# Editing a minibinder against a clostridial PEGA domain-containing protein

The target is a PEGA domain-containing protein from Clostridium, and the sequence used here may be just one domain of it.

Target sequence: MGEILITRDYHELYSSQEFKIIIDGKEVNNIKNNKRKVISLSVGQHEMYIQVMGTKSPTKIVNIEPKKTLRLSCGSNLKGFKYIFHWLFAFSKNNIYLEETI

The binding site combines a hydrophobic, partly helical stretch with a neighbouring, more polar loop. The starting design, an 84-residue minibinder, faced it with its first and third helices.

Starting design: ESFREALRLVLREAIRIMERAIRRNAGNPRRLRRARRALRRLRRLFRRIEAVMRAGGSNEEFNEVFAELHEIRARNRDFFRPDQ

Modelled complex:
């Protein structure tokens, strides 16, 4: 068994909504703005993404190692004029990130 | 700048984009009608975000503004390409 520690970084967008944590096609947990969650998973490869309202993060392949904690962060990429402006013009890339942290 | 101010500024730019789209599509009645409709929605939305900002509005109110902008963008992607 291994663990994921996921942190949802603060952002005003979706602040009253919970992020759904989807692992291997199933909603396994959810996370409020500016909170952390620990999720236990079997050793091996899993597919993970975040879902909120009508949008989702890219699907991330995570490899769970025994007795180790994989650290992830999630949140919104739309943090200022430049990012929202590029979002307006760019094709709709996911505005929710899910990334490994150190 | 804050998410709220950034959103307001982006709404202003979206309005400018649609004003240009109207001028560039004068010969295409179907596209012109759609562009004019989008512009009206954007102008109303811009007035709404300014009012919400003046009143010290809630995150929920700003999220509703973003959701509507998202919908307008989705229905009108062809006007929001980088070279338009």
């Amino acid at each position: 068994m291994g663990e994921i520690l996921i942190t949802r970084d603060y952002h005003e967008l979706y602040s009253s909504q919970e992020f759904k944590i989807i692992i291997d096609g199933k909603e396994v947990n959810n996370i409020k703005n500016n909170k952390r969650k620990v999720i236990s998973l079997s050793v091996g490869q899993h597919e993970m993404y975040i879902q909120v309202m009508g949008t989702k993060s890219p699907t991330k392949i995570v490899n769970i190692e025994p007795k180790k904690t994989l650290r992830l962060s999630c949140g919104s990429n739309l943090k200022g004029f430049k990012y929202i402006f590029h979002w307006l013009f760019a094709f709709s890339k996911n505005n929710i990130y899910l990334e490994e942290t150190i | 700048e804050s998410f709220r101010e950034a959103l307001r500024l982006v709404l202003r730019e979206a309005i400018r984009i649609m004003e240009r789209a109207i001028r560039r599509n004068a010969g295409n009645p179907r596209r012109l009608r759609r562009a004019r409709r989008a512009l009206r929605r954007l102008r109303r939305l811009f007035r709404r975000i300014e009012a919400v900002m003046r009143a010290g509005g809630s995150n929920e109110e700003f999220n509703e503004v973003f959701a509507e902008l998202h919908e307008i963008r989705a229905r009108n992607r062809d006007f929001f390409r980088p070279d338009q």

The target's hydrophobic stretch runs from Phe81 to Phe91, and its polar loop from Tyr10 to Gln17. Each variant was made from the running best and compared with it, and residues belong to the binder unless assigned to the target. All structures and effects on binding were computed rather than measured, so they may be mistaken.

## Variant 1: positions 10 and 69

Editing Val10 to Phe and Leu69 to Tyr made the design rank worse. Val10, in helix 1, had nestled among the target's Phe81, Ile84, Phe85 and Leu88, while Leu69, in helix 3, lay against target Trp87. The variant could not be placed reliably, perhaps because one or both rings were too bulky.

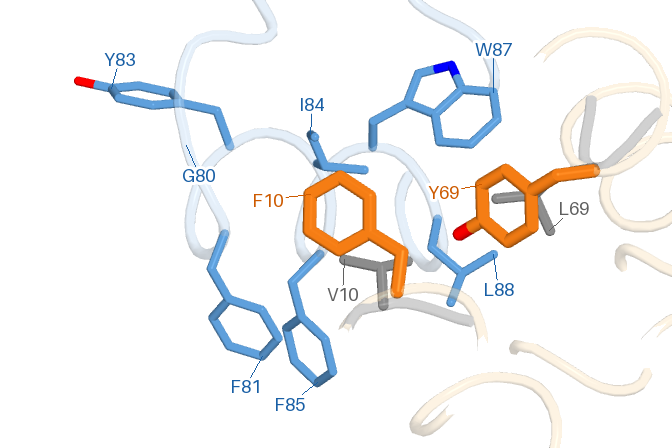
Val10 to Phe and Leu69 to Tyr, laid onto the earlier pose near target Phe81, Phe85 and Trp87, with old side chains gray, new ones orange and target residues blue. Throughout, dashed lines are the polar contacts of just the one model drawn; some don't hold up in repeat predictions, and the text doesn't count them.

## Variant 2: position 63

With Asn63 to Asp, the modelled interaction got stronger. The helix 3 asparagine had hydrogen-bonded to the backbone of target Glu12 and Tyr14. Aspartate instead bonded to the backbone of target Tyr14, Ser15 and Ser16, and to the Ser16 side chain. A carboxylate readily accepts hydrogen bonds from backbone NH groups and hydroxyls, which probably explains the gain. This became the running best.

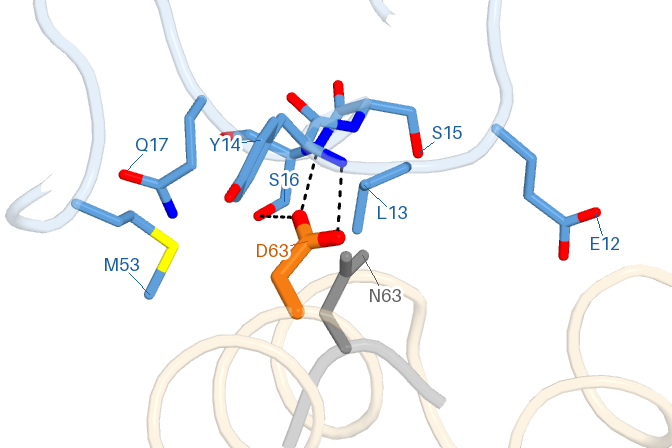
Asn63 to Asp beside target Tyr14, Ser15 and Ser16.

## Variant 3: positions 10 and 64

Val10 to Ala with Glu64 to Asp left the ranking about level, and neither edit was kept. Alanine held on to target Ile84 but no longer reached target Phe81 or Phe85. Position 64 only grazed target Met53 with either acid. The lost packing carried surprisingly little cost in this pairing.

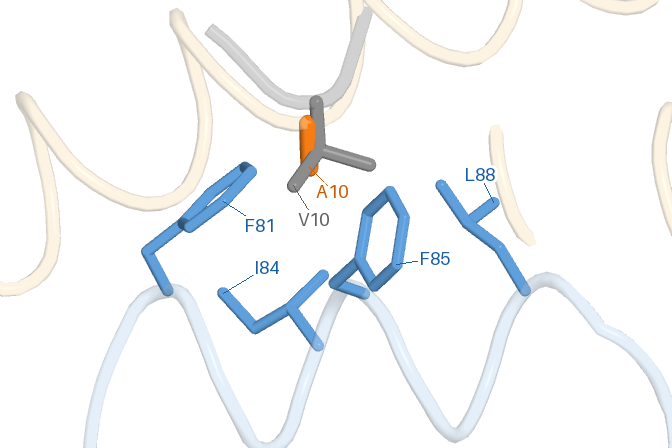
Val10 to Ala among target Phe81, Ile84, Phe85 and Leu88.

## Variant 4: positions 14, 60 and 73

The variant combining Ala14 to Tyr, Glu60 to Leu and Arg73 to Trp ranked far worse. Ala14 and Glu60 had only brushed the target, but Arg73, in helix 3, had hydrogen-bonded to the backbone of target Trp87, Leu88 and Ala90. No trustworthy pose emerged. Losing those bonds and adding bulk are both possible causes.

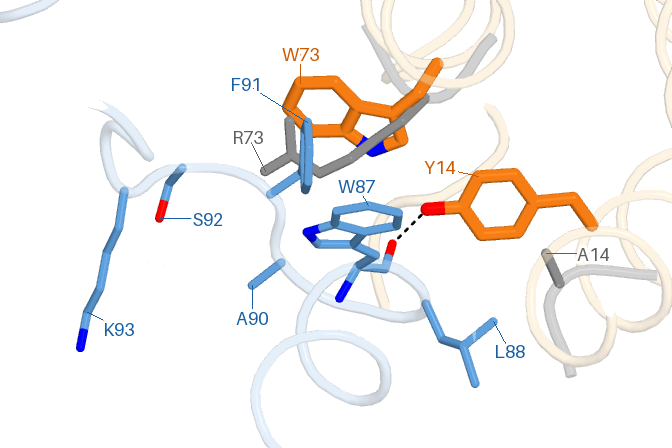
Arg73 to Trp and Ala14 to Tyr, with target Trp87, Leu88 and Ala90.

## Variant 5: positions 69 and 80

Leu69 to Val and Phe80 to Trp together weakened the modelled interaction. The shorter valine scarcely reached target Trp87, on which leucine had rested. Tryptophan, late in helix 3, kept the contact with target Leu88 and added target Phe89. That extra surface may not have made up for looser packing at position 69.

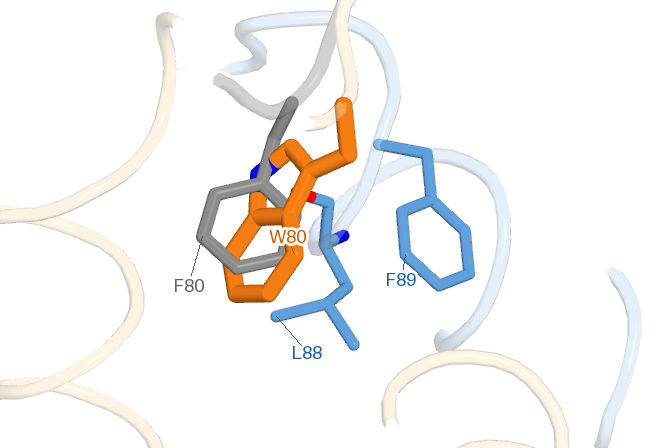
Phe80 to Trp next to target Leu88 and Phe89.

## Variant 6: position 59

On its own, Asn59 to Val ranked far worse. The asparagine, early in helix 3, had hydrogen-bonded to target Ser15. Valine has no polar side-chain atoms and leaned on target Glu12 instead, while Asp63 lost contact with target Met53. In this pose, the bond to the serine appears to have mattered.

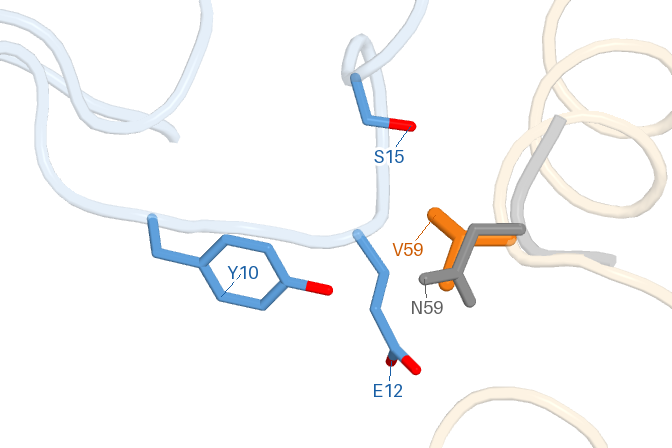
Asn59 to Val near target Tyr10, Glu12 and Ser15, with the old binder laid onto the new pose.

## Variant 7: positions 6 and 64

Ala6 to Ser and Glu64 to Gln gave a stronger modelled interaction. Serine, in helix 1, preserved alanine's packing against target Gly80 and Phe81 and added a hydrogen bond to the latter's backbone. Glutamine removed a charge but still only skimmed target Met53. The new bond is a plausible contributor, though neither edit was tested alone. Both joined the running best.

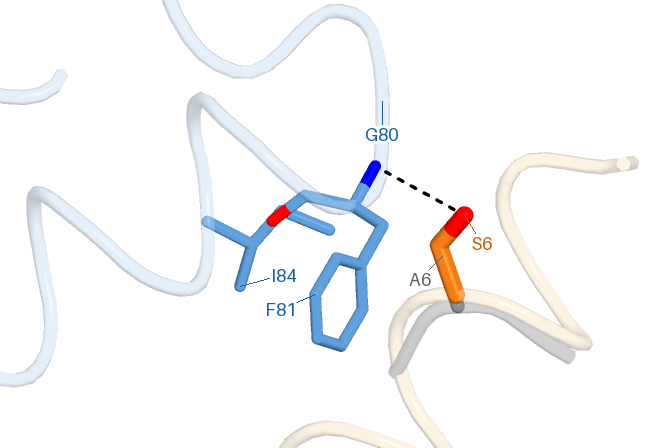
Ala6 to Ser beside target Gly80, Phe81 and Ile84.

## Variant 8: positions 73 and 74

Arg73 to Lys with Ala74 to Glu made no clear difference to the ranking, so the running best stood. Lysine still lay against target Trp87 and Leu88 but lacked arginine's backbone hydrogen bonds. Glutamate reached target Lys93, whereas alanine had made no lasting contact. A loss and a gain may have cancelled, or those bonds may be dispensable when a long, positive side chain remains.

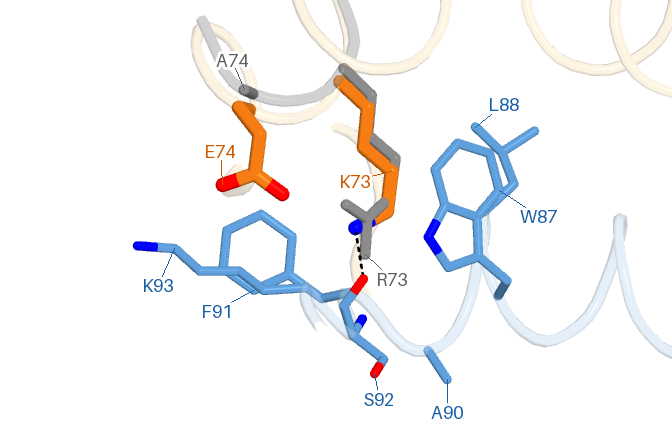
Arg73 to Lys and Ala74 to Glu, with target Trp87, Leu88 and Lys93.

## Variant 9: positions 1, 59 and 66

The modelled interaction got much weaker with Glu1 to Leu, Asn59 to Asp and Phe66 to Tyr. Locally, little looked amiss: leucine settled on target Phe81, and aspartate kept the bond to target Ser15. Tyrosine, in helix 3, stayed among the target's Leu13, Tyr14, Leu78 and Trp87 and bonded to its Asn95.

Elsewhere, Arg4 lost its salt bridge to target Glu12, and His70 its bond to target Thr55. A new negative charge near target Glu12, or a hydroxyl in hydrophobic surroundings, could have been responsible.

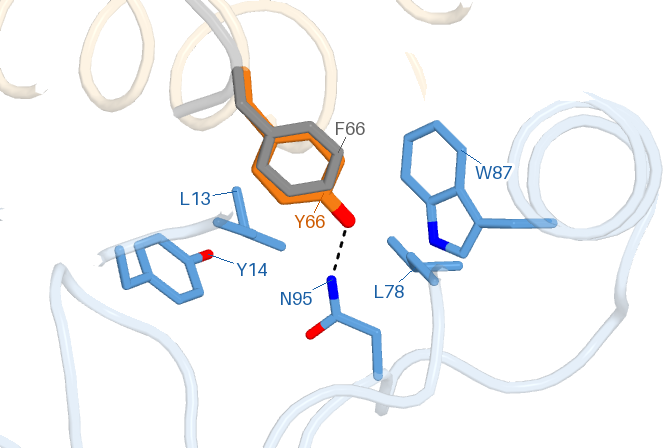
Phe66 to Tyr among target Leu13, Tyr14, Leu78, Trp87 and Asn95.

## Variant 10: positions 67 and 74

Pairing Ala67 to Val with Ala74 to Glu produced a worse ranking. Valine, in helix 3, added target Gln17 to alanine's contact with target Met53, while glutamate found no stable partner. His70 gained a bond to target Tyr14, but Phe3 lost some packing and Arg4 its salt bridge. These mixed changes offer no clear explanation.

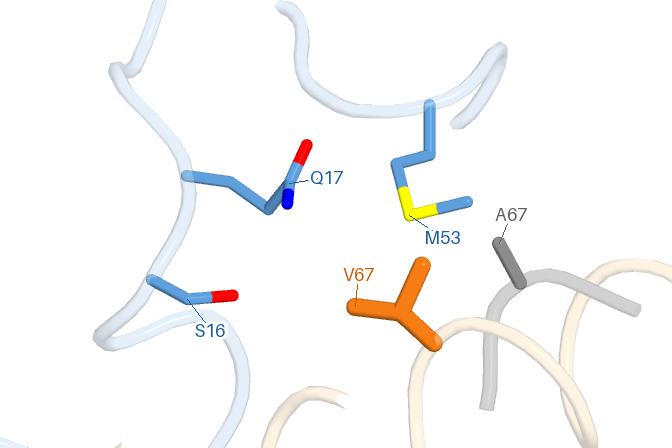
Ala67 to Val near target Ser16, Gln17 and Met53.

## Variant 11: positions 59 and 82

Asn59 to Val, this time with Pro82 to Arg, ranked worse. Valine again traded the bond to target Ser15 for contact with target Glu12. In the binder's C-terminal tail, proline had touched target Phe89 and Phe91, and arginine retained only the latter. The missing serine bond is a likely factor, as in variant 6.

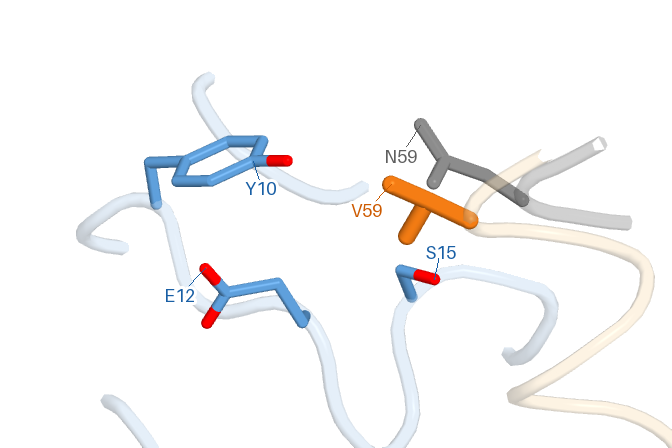
Asn59 to Val by target Tyr10, Glu12 and Ser15, with the old binder superposed on the new pose.

## Variant 12: positions 67 and 82

When Ala67 to Val was combined with Pro82 to Arg, the design ranked better, and both edits were carried forward. Valine again extended the packing from target Met53 to Gln17, while arginine now kept target Phe89 rather than Phe91. Asn59 came against target Glu12, and His70 bonded to target Tyr14.

Both edits had appeared in losing variants, so a failed pair need not condemn each member. Many contact changes resembled those in variant 10, however, and do not account for the opposite result.

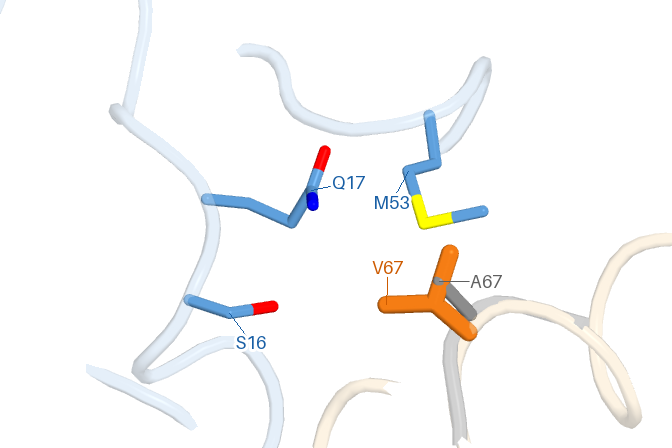
Ala67 to Val with target Ser16, Gln17 and Met53, the old binder laid onto the new pose.

## Variant 13: positions 1, 12 and 59

Glu1 to Met, Arg12 to Lys and Asn59 to Val strengthened the modelled interaction and became the running best. Methionine gave the N-terminus a hydrophobic contact with target Phe81, although Ser6 lost its bond there. Position 12, in helix 1, stayed clear of the target.

Before this edit, Asn59 was already bonded to target Tyr10 rather than Ser15, and rested on target Glu12. Valine kept that packing and had no serine bond to lose, which may be why it was now tolerated. No single edit can be credited.

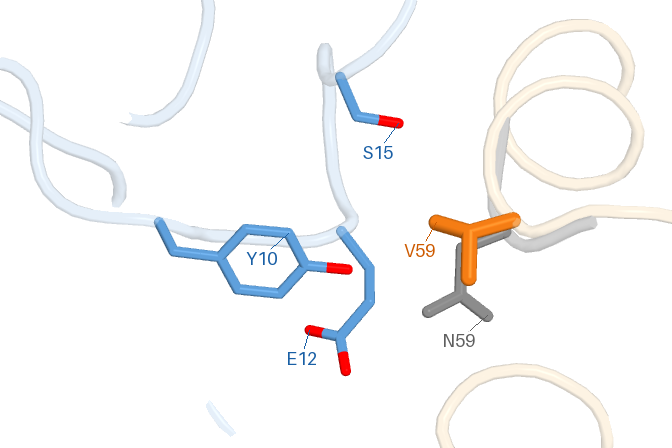
Asn59 to Val alongside target Tyr10, Glu12 and Ser15.

## Variant 14: positions 71, 73 and 77

Making Glu71 to Asp, Arg73 to Glu and Arg77 to Lys in helix 3 left the design ranked far worse. Position 71 let go of target Met53, and position 77 of target Phe91. Glutamate at 73 lost arginine's backbone bonds and its packing on target Trp87 and Leu88. The pose shifted, taking Met1, Leu9 and Val10 off target Phe81. Backbone carbonyls at a helix end favor positive partners, making the charge reversal a reasonable suspect.

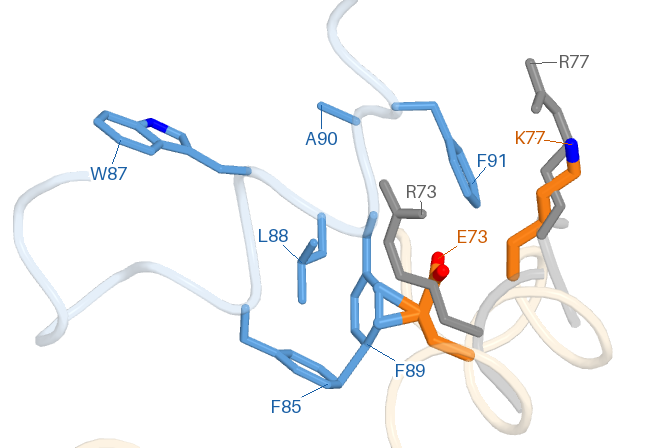
Arg73 to Glu and Arg77 to Lys near target Trp87, Leu88 and Phe91.

## Variant 15: positions 6 and 10

With Ser6 to Ala and Val10 to Ser, the modelled interaction became far weaker. Position 6 still met target Phe81, but serine at 10 hardly engaged the cluster that valine had filled. Leu9, Ala14 and Ile17 also lost contacts. Since alanine was tolerated at 10 earlier, a polar hydroxyl among hydrophobic side chains seems a likelier problem than small size alone.

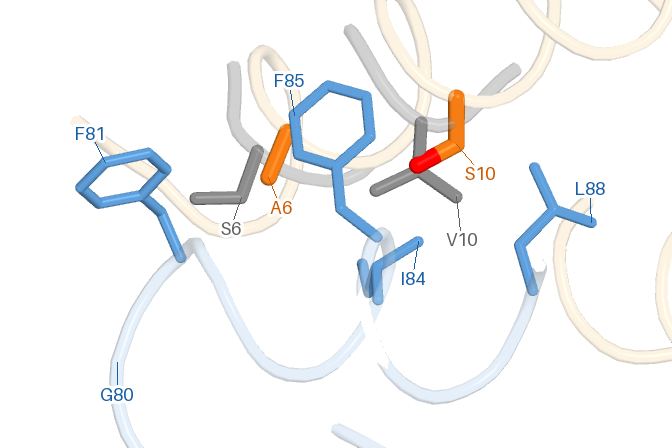
Val10 to Ser and Ser6 to Ala facing target Phe81, Ile84, Phe85 and Leu88.

## Variant 16: position 70

The single edit His70 to Arg ranked far worse. The helix 3 histidine had fitted among the target's Tyr14, Met53 and Trp87, hydrogen-bonding to the tyrosine and the methionine backbone. Arginine kept the tyrosine bond but lost the packing on that residue and the backbone bond. A compact ring apparently suits this spot better than a long, charged chain.

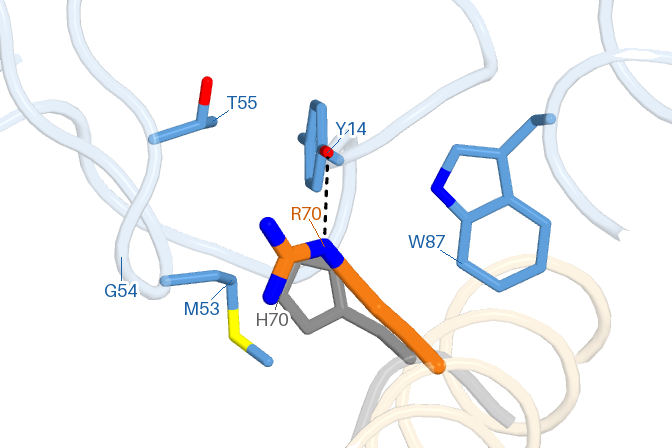
His70 to Arg amid target Tyr14, Met53 and Trp87.

## Variant 17: positions 17 and 63

Ile17 to Val and Asp63 to Ser sharply weakened the modelled interaction. Valine, in helix 1, still reached target Phe89 but no longer Leu88. Serine bonded to target Leu13, Ser15 and Ser16, yet gave up aspartate's charge and its hold on target Tyr14. Arg73, Arg77 and Phe80 also left target Phe91. Either shortened side chain could have loosened the fit.

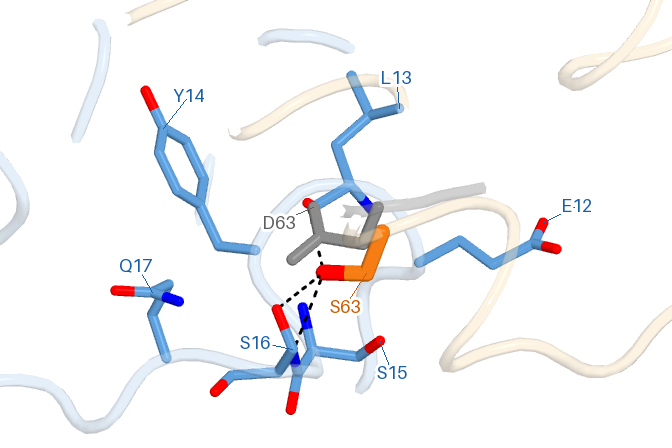
Asp63 to Ser against the target loop from Glu12 to Gln17.

## Variant 18: positions 3 and 73

A far worse ranking followed Phe3 to Tyr and Arg73 to Trp. Tyrosine, in helix 1, stayed on target Glu12 and Leu13 and added target Phe81. Tryptophan kept a backbone bond to target Leu88 but lost those to target Trp87 and Ala90. Glu13, Ala14 and Ile17 all came away from target Leu88, suggesting that the broad ring displaced neighbouring packing.

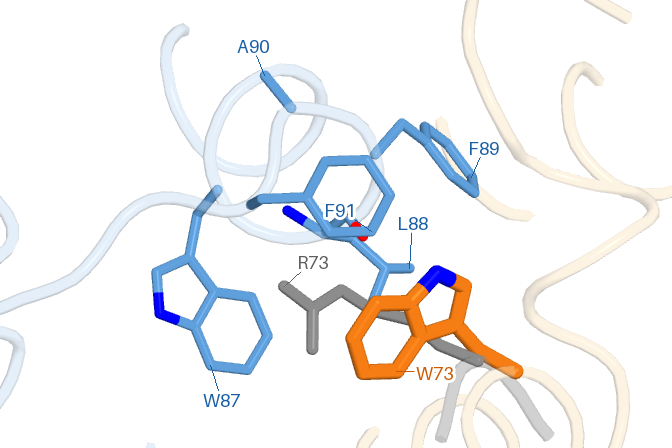
Arg73 to Trp by target Trp87, Leu88, Phe89 and Phe91.

## Variant 19: positions 63 and 77

Asp63 to Gln with Arg77 to Lys ranked far worse. Aspartate had gripped the target loop from Tyr14 to Ser16, and arginine had rested on target Phe91. The variant's pose was too uncertain to read contacts from. A longer, neutral glutamine may fit that loop poorly, although the lysine could share the blame.

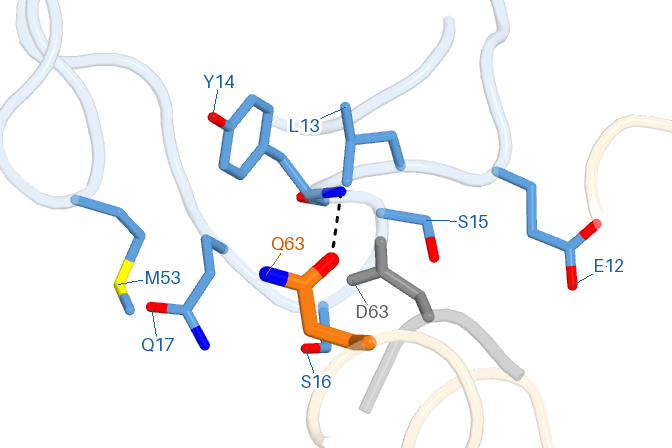
Asp63 to Gln near target Tyr14, Ser15 and Ser16.

## The overall best design

Variant 13 was the overall best, ranking far better than the start, with a confidently predicted interface. It carried Glu1 to Met, Ala6 to Ser, Arg12 to Lys, Asn59 to Val, Asn63 to Asp, Glu64 to Gln, Ala67 to Val and Pro82 to Arg.

Final design: MSFRESLRLVLKEAIRIMERAIRRNAGNPRRLRRARRALRRLRRLFRRIEAVMRAGGSVEEFDQVFVELHEIRARNRDFFRRDQ

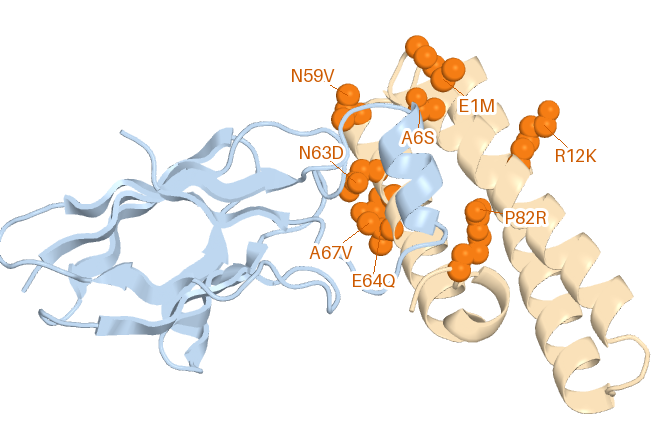
The whole final complex, with the target pale blue, the binder pale orange and side chains that differ from the start as orange spheres.

## What this target wants from a binder

At the target's polar loop, the predictions favor a short carboxylate at position 63, bonding to target Tyr14, Ser15 and Ser16. Nearby, they favor histidine over arginine at 70. These preferences have the clearest support, because each was tested alone.

Along the hydrophobic stretch, they favor a modest nonpolar side chain at 10, with Ile17 reaching target Leu88 and Phe66 and Leu69 covering target Trp87. Position 73 did best with a long, positive side chain, and Arg77 added contact with target Phe91. This evidence is less direct, since those edits came in combinations.

The predictions argue against serine or phenylalanine at 10, tryptophan or glutamate at 73, and serine or glutamine at 63. Position 59 depended on context: valine appeared acceptable only once the bond to target Ser15 had already gone.